User: The target is Coil containing protein, from unclassified Caudoviricetes.

Target sequence: METPKLPIHYRYYDTVCQTGVVIVEQKFYPIRETPCFYFVLGEFDYKLHVAGNDRSHHAKRVGKNSTRSKCYPTKELALNSFLIRKRKQAIHAKRALKQTEIILTNEELIKPENFKRVYGSKEVMIPAESHVSNNFVFD

Starting minibinder: QEKTPQEIFDESIQEEIEDSELYEYAYYGNEDLYDEIEDQINYYFYLYEQGEITDEELYELIKDLLF

Backbone model:
């Protein structure tokens, strides 16, 4: 086996059309490798780059040991990352819905006169069940 | 090729970026924000590689972006 070719990288994302959900495959083409990183171009920039228009300044840095990478050197890794993102998005969406429902079922409490200063901001508290606090999103 | 001190530094920064709360939020929950953050980080590293900013300046720009 001669010197191995640098791996094409993949990213999967979803979009919505009138008939359902479409999952799309993107390709990212490596132009440089270091011990810890690949440097990749999207298809448009890669075509320009190989045609002689240096697009190195558009390259994306991809860590070889990255756990939260934009793209991955195999389809399997990229699909696994996509599915993990969807699972976490589903958890976030469920919590956001619960939080919204708590607010909307207590609209009578949400009036300007009920906001009281707590430390540096004006707030009103709506008591809720403890399981609502388990959220994926960080501030 | 072997890891230089610079490669070790770059890998350490990448790990810190990915562990940040804002990066994780964007990565899993807000693709538009993730694209913005990713583009900005790539731009900062580009400037760094060109010698336009120092490693200390790179770190401060990333801290300002994510923390």
């Amino acid at each position: 086996m001669e010197t191995p070719k640098l791996p094409i990288h993949y990213r999967y994302y979803d979009t919505v059309c009138q008939t359902g959900v479409v999952i799309v495959e993107q390709k990212f083409y490596p132009i440089r490798e270091t011990p810890c990183f690949y440097f990749v171009l999207g298809e448009f920039d890669y075509k320009l780059h190989v045609a002689g228009n240096d697009r190195s300044h558009h390259a994306k840095r991809v860590g070889k040991n990255s756990t939260r990478s934009k793209c991955y050197p195999t389809k399997e890794l990229a699909l696994n990352s996509f599915l993990i993102r969807k699972r976490k998005q589903a958890i976030h969406a469920k919590r956001a819905l619960k939080q919204t429902e708590i607010i909307l079922t207590n609209e009578e409490l949400i009036k300007p006169e009920n906001f009281k200063r707590v430390y540096g901001s004006k707030e009103v508290m709506i008591p809720a069940e403890s399981h609502v606090s388990n959220n994926f999103v960080f501030d | 090729q072997e890891k230089t001190p610079q490669e070790i530094f770059d890998e350490s920064i990448q790990e810190e970026i990915e562990d940040s709360e804002l990066y994780e939020y964007a990565y899993y929950g807000n693709e538009d924000l993730y694209d913005e953050i990713e583009d900005q980080i790539n731009y900062y590293f580009y400037l760094y590689e060109q010698g336009e900013i120092t490693d200390e300046e790179l770190y401060e720009l990333i801290k300002d972006l994510l923390f």

All structures and outcomes here are computed predictions, not laboratory measurements. Give me a call on the binder replacement Y27N: keep, cut, or indifferent?

Reply: Cut; predicted binding worsens sharply. In the binder's second helix, Y27 lies against target R68, S69 and R85, and hydrogen bonds to Y72, S81 and the backbone of S69. With asparagine, the binder has no reliably predicted placement, so its new contacts are unknown. The small amide probably cannot fill the space the ring occupies.

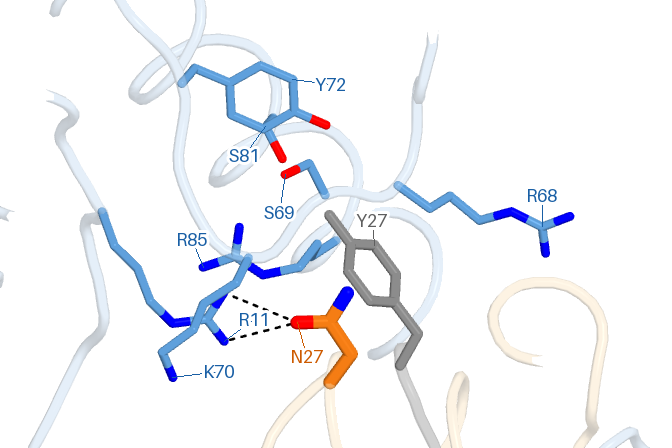
Y27N, with the old side chain in gray, the new in orange, and target residues including R68, S69, Y72, S81 and R85 in blue. Dashes in these pictures mark polar contacts in a single prediction; the text goes by what most predictions agree on, which may be fewer bonds.

User: Is Q1E with E24D harmful or helpful?

Reply: Harmful to predicted binding, apparently. At the binder's N-terminus, Q1 rests on target P35, whereas E1 only grazes T34 and P35. In the second helix, D24 retains the salt bridge to target R68 but loses the packing against it. Binder E18 also loses its hydrogen bonds to the target backbone at T67 and R68. A poorer fit around R68 is plausible, though neither replacement can be blamed alone.

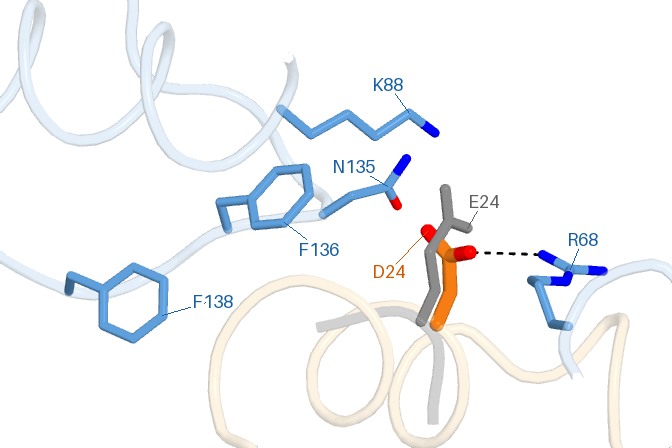
E24D with target R68, K88, N135, F136 and F138.

User: Does the D10A variant hold on to the target more tightly?

Reply: Seemingly yes, by prediction, and it becomes the parent for subsequent variants. Position 10, in the binder's first helix, touches target F37 before and after, so the contacts alone don't explain the gain. Alanine may help by removing a charge beside an aromatic ring, or because it favors a helix more than aspartate does.

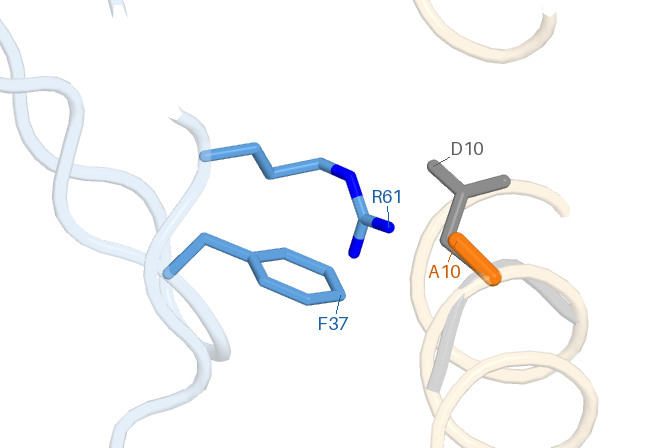
D10A with target F37 and R61.

User: Would Y46F be considered an affinity-maturing change?

Reply: No, predicted affinity stays flat, and the parent keeps Y46. Either ring at this position in the binder's third helix leans on target H57, suggesting that the tyrosine hydroxyl adds little.

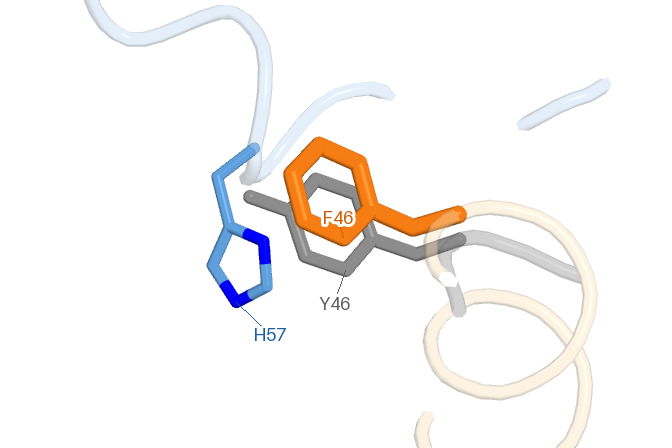
Y46F with target H57.

User: How would K3F change the interaction with the target?

Reply: It likely wouldn't change it, according to the prediction, so K3 stays. In the binder's N-terminal loop, lysine contacts target C36, and phenylalanine reaches P35 as well. Covering more of this target loop brings no evident benefit.

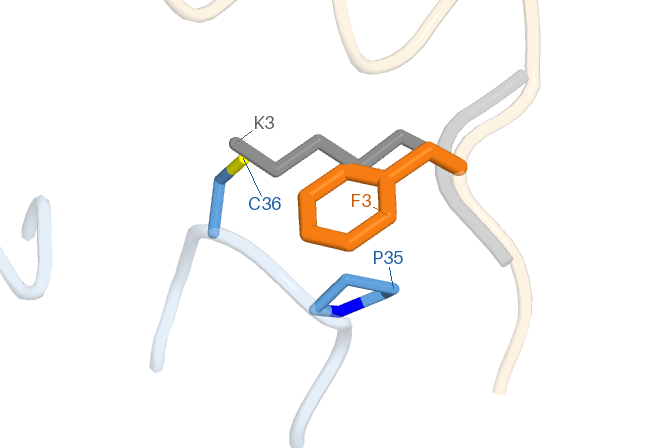
K3F with target P35 and C36.

User: What's the verdict on E2F with E18I?

Reply: Unfavorable, with weaker predicted binding. Binder loop position 2 only brushes target P35 either way. In the first helix, however, E18 nestles against target S66 and R68, hydrogen bonding to S66 and the backbone of T67 and R68. Isoleucine preserves just the bond from its own backbone to R68, and binder Y28 loses contact with target I84. The missing carboxylate at 18 is the likelier cause, although the pair doesn't isolate it.

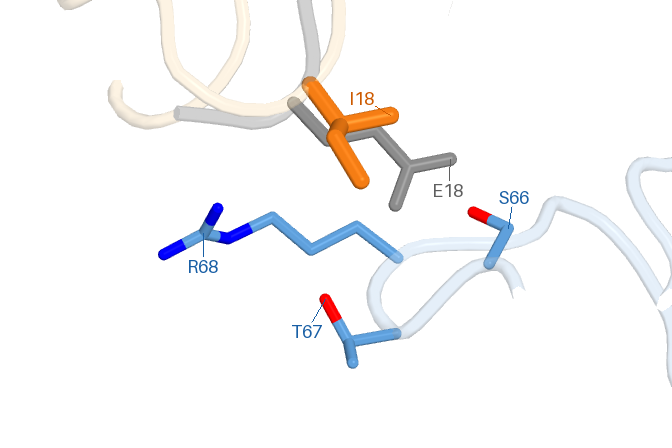
E18I with target S66, T67 and R68.

User: Give me a call on Y46H: keep, cut, or indifferent?

Reply: Indifferent; computed binding is flat, and the parent stands. Histidine sits against target H57 just as tyrosine and phenylalanine do, so this binder position seems to accept rings of quite different polarity.

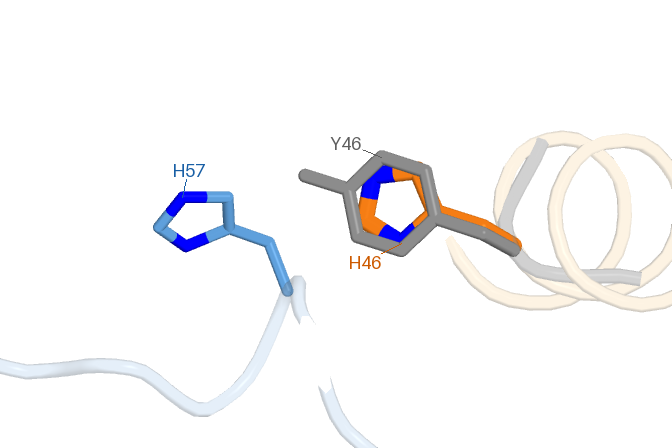
Y46H with target H57.

User: Is A10V with E11L harmful or helpful?

Reply: Neither, the prediction suggests, so the pair is not adopted. In the binder's first helix, V10 keeps target F37 and adds R61, while L11 keeps target C36 and adds F37. Binder E49 gains a salt bridge to target R61, but binder Q14 loses its hydrogen bond there. Binder E18 also gives up packing against target S66 and its bond to the T67 backbone. These gains and losses may cancel.

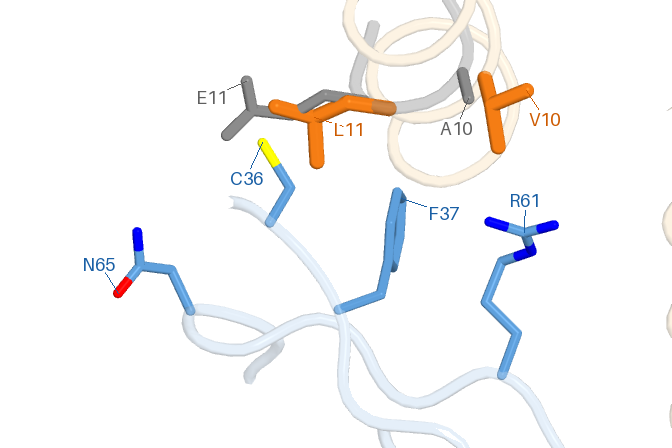
A10V and E11L with target C36, F37, R61 and N65.

User: Does the E7R variant hold on to the target more tightly?

Reply: Seemingly not; its predicted grip loosens greatly. From the binder's first helix, E7 hydrogen bonds to target T34 and the backbone of C36 while fitting against P35, C36 and F37. The arginine variant yields no trustworthy bound arrangement. A longer, positive side chain that donates hydrogen bonds is presumably a poor substitute for an acceptor here.

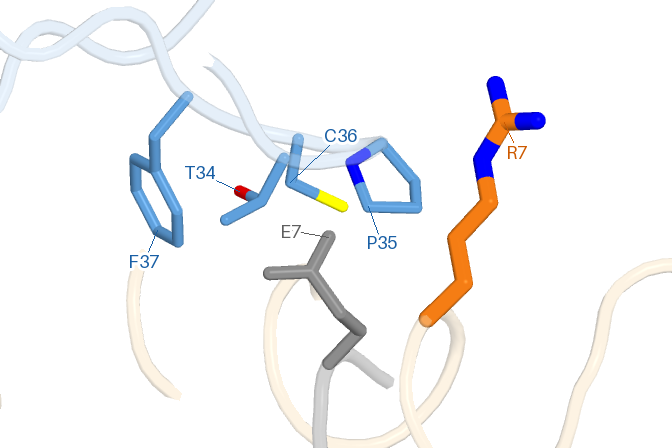
E7R with target T34, P35, C36 and F37.

User: Would E7M be considered an affinity-maturing change?

Reply: No, it severely erodes predicted affinity. Methionine touches target T34 and P35 but makes none of glutamate's hydrogen bonds and no longer lies against C36 or F37. Binder Y28 also loses target I84. Nonpolar contact apparently cannot stand in for the polar attachment to this loop.

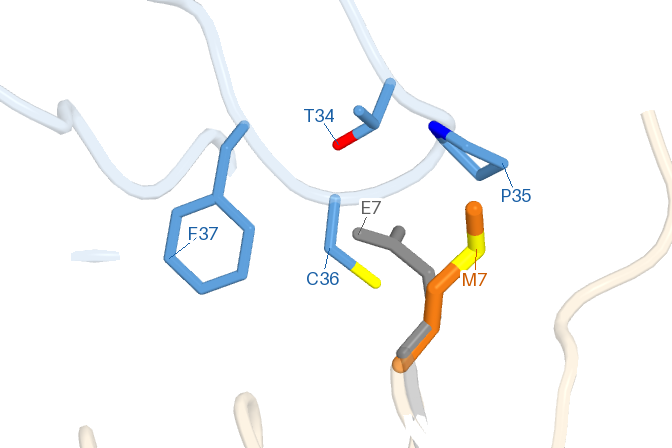
E7M with target T34, P35, C36 and F37.

User: How would E7Q change the interaction with the target?

Reply: It would be expected to weaken it greatly, so E7 stays. Glutamine is nearly the same shape as glutamate, yet it keeps only the contact with target P35 and loses the hydrogen bonds. Together with the arginine and methionine variants, this points to a need for the carboxylate itself.

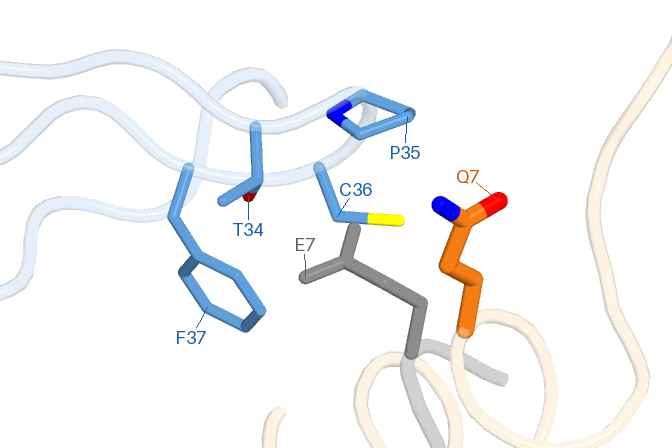
E7Q with target T34, P35, C36 and F37.

User: What's the verdict on E18I with D39W?

Reply: Unfavorable, with weaker modelled binding. Binder I18 again retains only its backbone bond to target R68. In the third helix, W39 trades a salt bridge with target K60 for a glancing touch. Binder E38 picks up contact with target K60 and a salt bridge to K70, but binder E31 loses its bridge to target R11, and binder Y34 its bond to the K70 backbone. Both replacements remove an interacting carboxylate, so either could contribute.

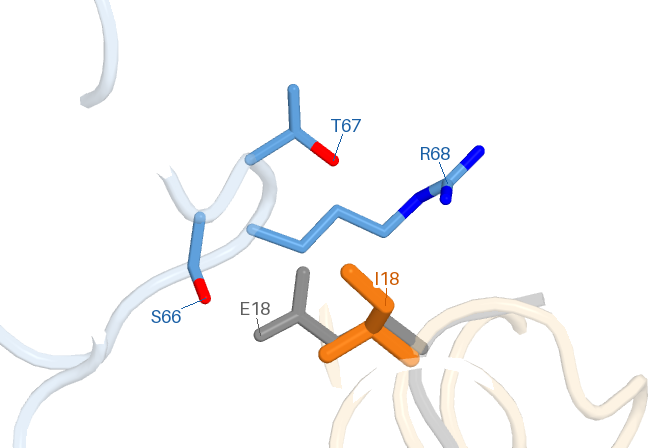
E18I with target S66, T67 and R68.

User: Give me a call on G29H: keep, cut, or indifferent?

Reply: Keep; predicted binding improves, and G29H joins D10A in the parent. Glycine at this spot in the binder's second helix has no consistent target contact, whereas histidine reaches K88, Q89 and H92 on a target helix. Filling that unused space, and perhaps steadying the binder helix, seems to outweigh a lost salt bridge between binder E24 and target K88.

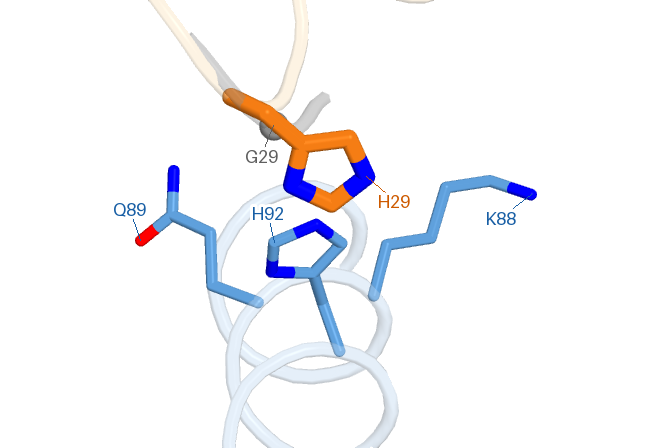
G29H with target K88, Q89 and H92.

User: Is D35Y with N42K harmful or helpful?

Reply: Very harmful, going by the prediction. Both sit in the binder's third helix. D35Y exchanges a salt bridge with target K70 for a hydrogen bond to R11. N42K abandons the target backbone at R61, instead touching H58 and bonding to its backbone. The pair makes the binder more positive beside a basic surface, which may explain the loss, but the individual effects can't be separated.

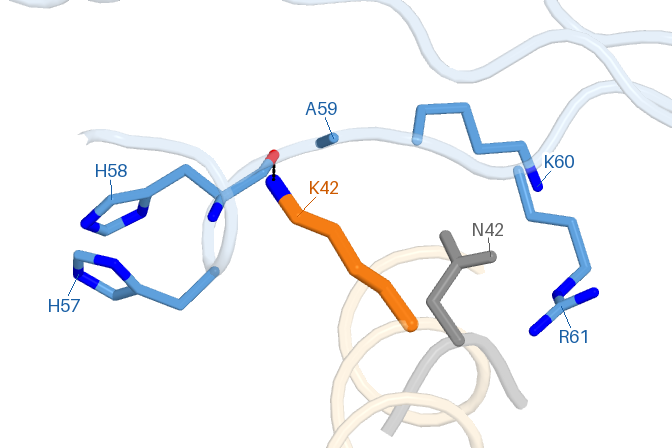
N42K with target H57, H58, A59, K60 and R61.

User: Does the K3I variant hold on to the target more tightly?

Reply: Seemingly not; its predicted grip stays similar, and the parent is unchanged. The binder loop's contact at position 3 shifts from target C36 to P35, and binder N42 loses its bond to the target's R61 backbone. As with K3F, the lysine appears dispensable.

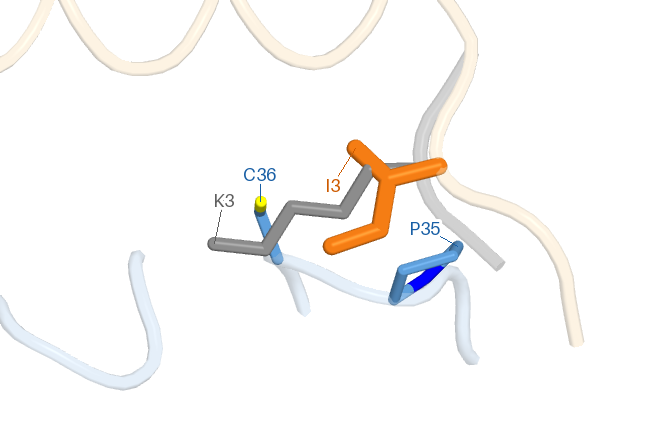
K3I with target P35 and C36.

User: Would E18Y be considered an affinity-maturing change?

Reply: No, it erodes computed affinity. Tyrosine still meets target S66 and R68, hydrogen bonds to S66 and keeps the bond from its own backbone. What disappears is glutamate's bonding to the target backbone at T67 and R68. Binder E24 regains its bridge to target K88 but stops packing against R68, and binder Y28 loses a hydrogen bond to that arginine. This single replacement supports the idea that the target loop prefers a carboxylate.

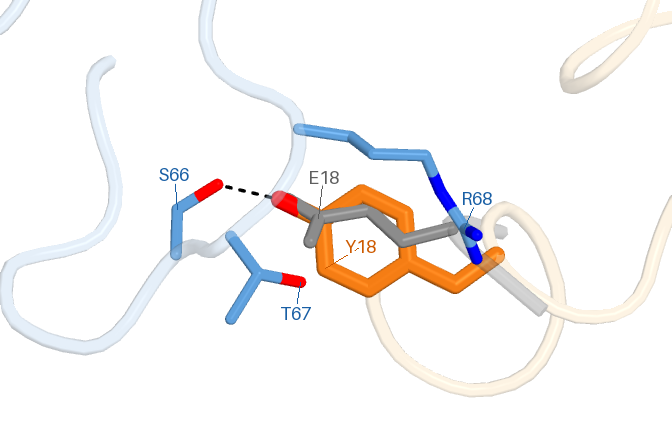
E18Y with target S66, T67 and R68.

User: How would E21L change the interaction with the target?

Reply: It likely wouldn't; predicted binding is about the same, and E21 stays. Neither side chain makes lasting contact with the target from this position in the binder's second helix, so the added hydrophobic surface probably goes unused.

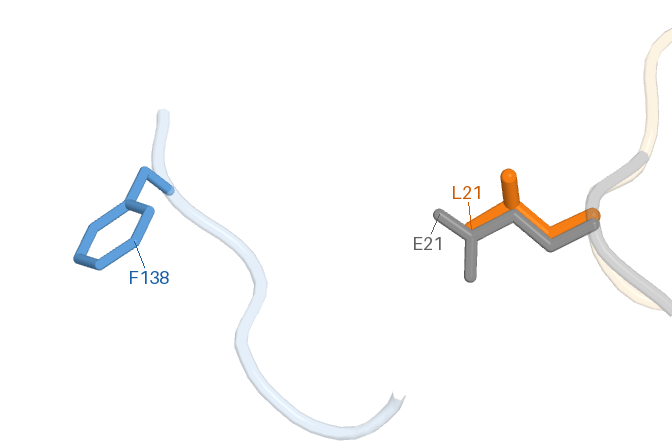
E21L with target F138.

User: What's the verdict on E24I with H29I?

Reply: Favorable: predicted binding improves, and both second-helix replacements enter the parent. Binder I24 gives up the salt bridge to target R68 but still lies against that residue and now reaches F138. Binder I29 keeps target K88 and H92 while letting go of Q89. Elsewhere, binder N42 gains a bond to the target's A59 backbone, and binder Y28 loses its hydrogen bond to target R68. Better nonpolar packing is a reasonable explanation, though neither isoleucine can take the credit alone.

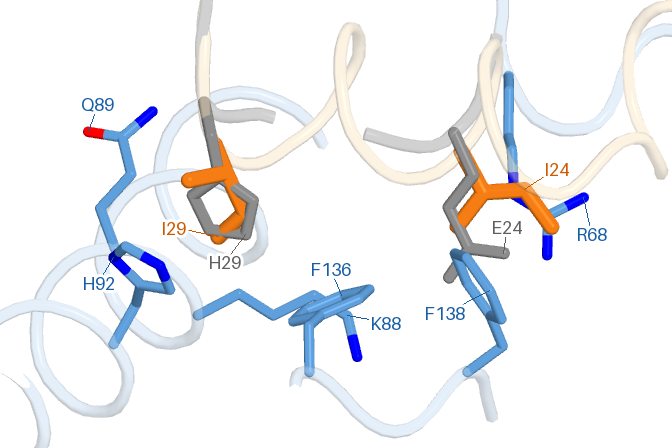
E24I and H29I with target R68, K88, Q89, H92, F136 and F138.

User: Give me a call on Y27F: keep, cut, or indifferent?

Reply: Indifferent; modelled binding is flat, so Y27 stays. Phenylalanine preserves the packing against target R68, S69 and R85 without the hydrogen bonds to Y72, S81 and the S69 backbone. Set beside the large loss with Y27N, this suggests that the ring matters much more than its hydroxyl.

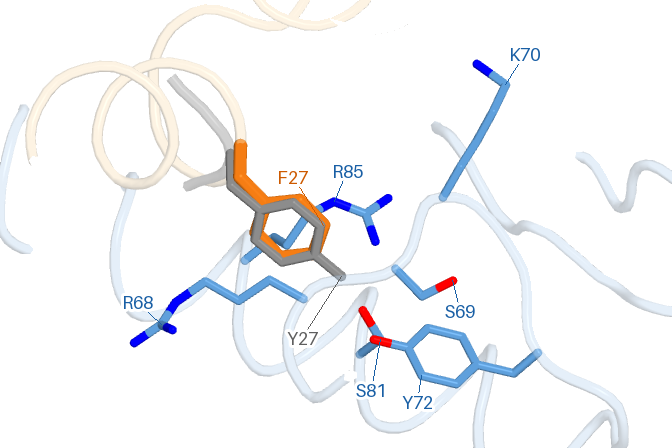
Y27F with target R68, S69, Y72, S81 and R85.

User: Which design comes out best, and what does this target want from a binder?

Reply: The best carries D10A, E24I and G29I, the last by way of histidine, and is predicted to bind far better than the starting design.

Its sequence: QEKTPQEIFAESIQEEIEDSELYIYAYYINEDLYDEIEDQINYYFYLYEQGEITDEELYELIKDLLF

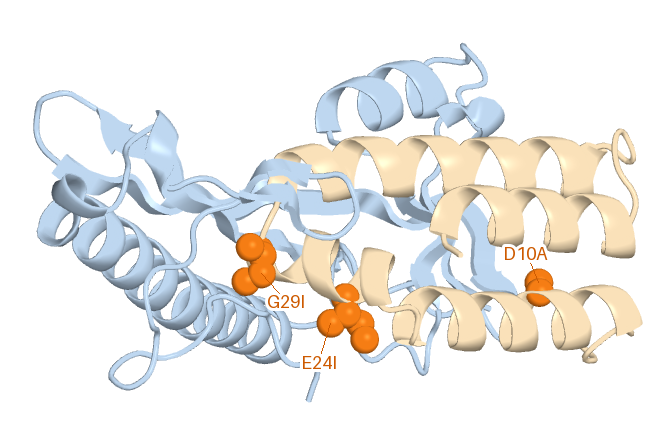
The whole final complex, with the target in pale blue, the binder in pale orange, and the changed side chains A10, I24 and I29 as orange spheres.

The predictions favor a binder anchored by positions 7, 18 and 27. Glutamate at 7 suits the target loop around T34 and C36, where even glutamine is very costly. Glutamate at 18 suits the target loop from S66 to R68. Position 27 calls for an aromatic ring against target R68, S69 and R85, with the hydroxyl optional.

Around those anchors, they favor alanine over aspartate at binder position 10, beside target F37, and a side chain at 29 that reaches target K88 and H92. Isoleucines at 24 and 29 together do best, with I24 meeting target F138. Binder positions 3, 21 and 46 tolerate the replacements tried without gaining from them.

The predictions argue against removing the carboxylates at 7 and 18 or shrinking 27 to a small polar residue. More tentatively, since the evidence comes from paired replacements, they discourage bulky or positive substitutes for binder D35, D39 and N42, which face the target's basic K70, K60 and R61.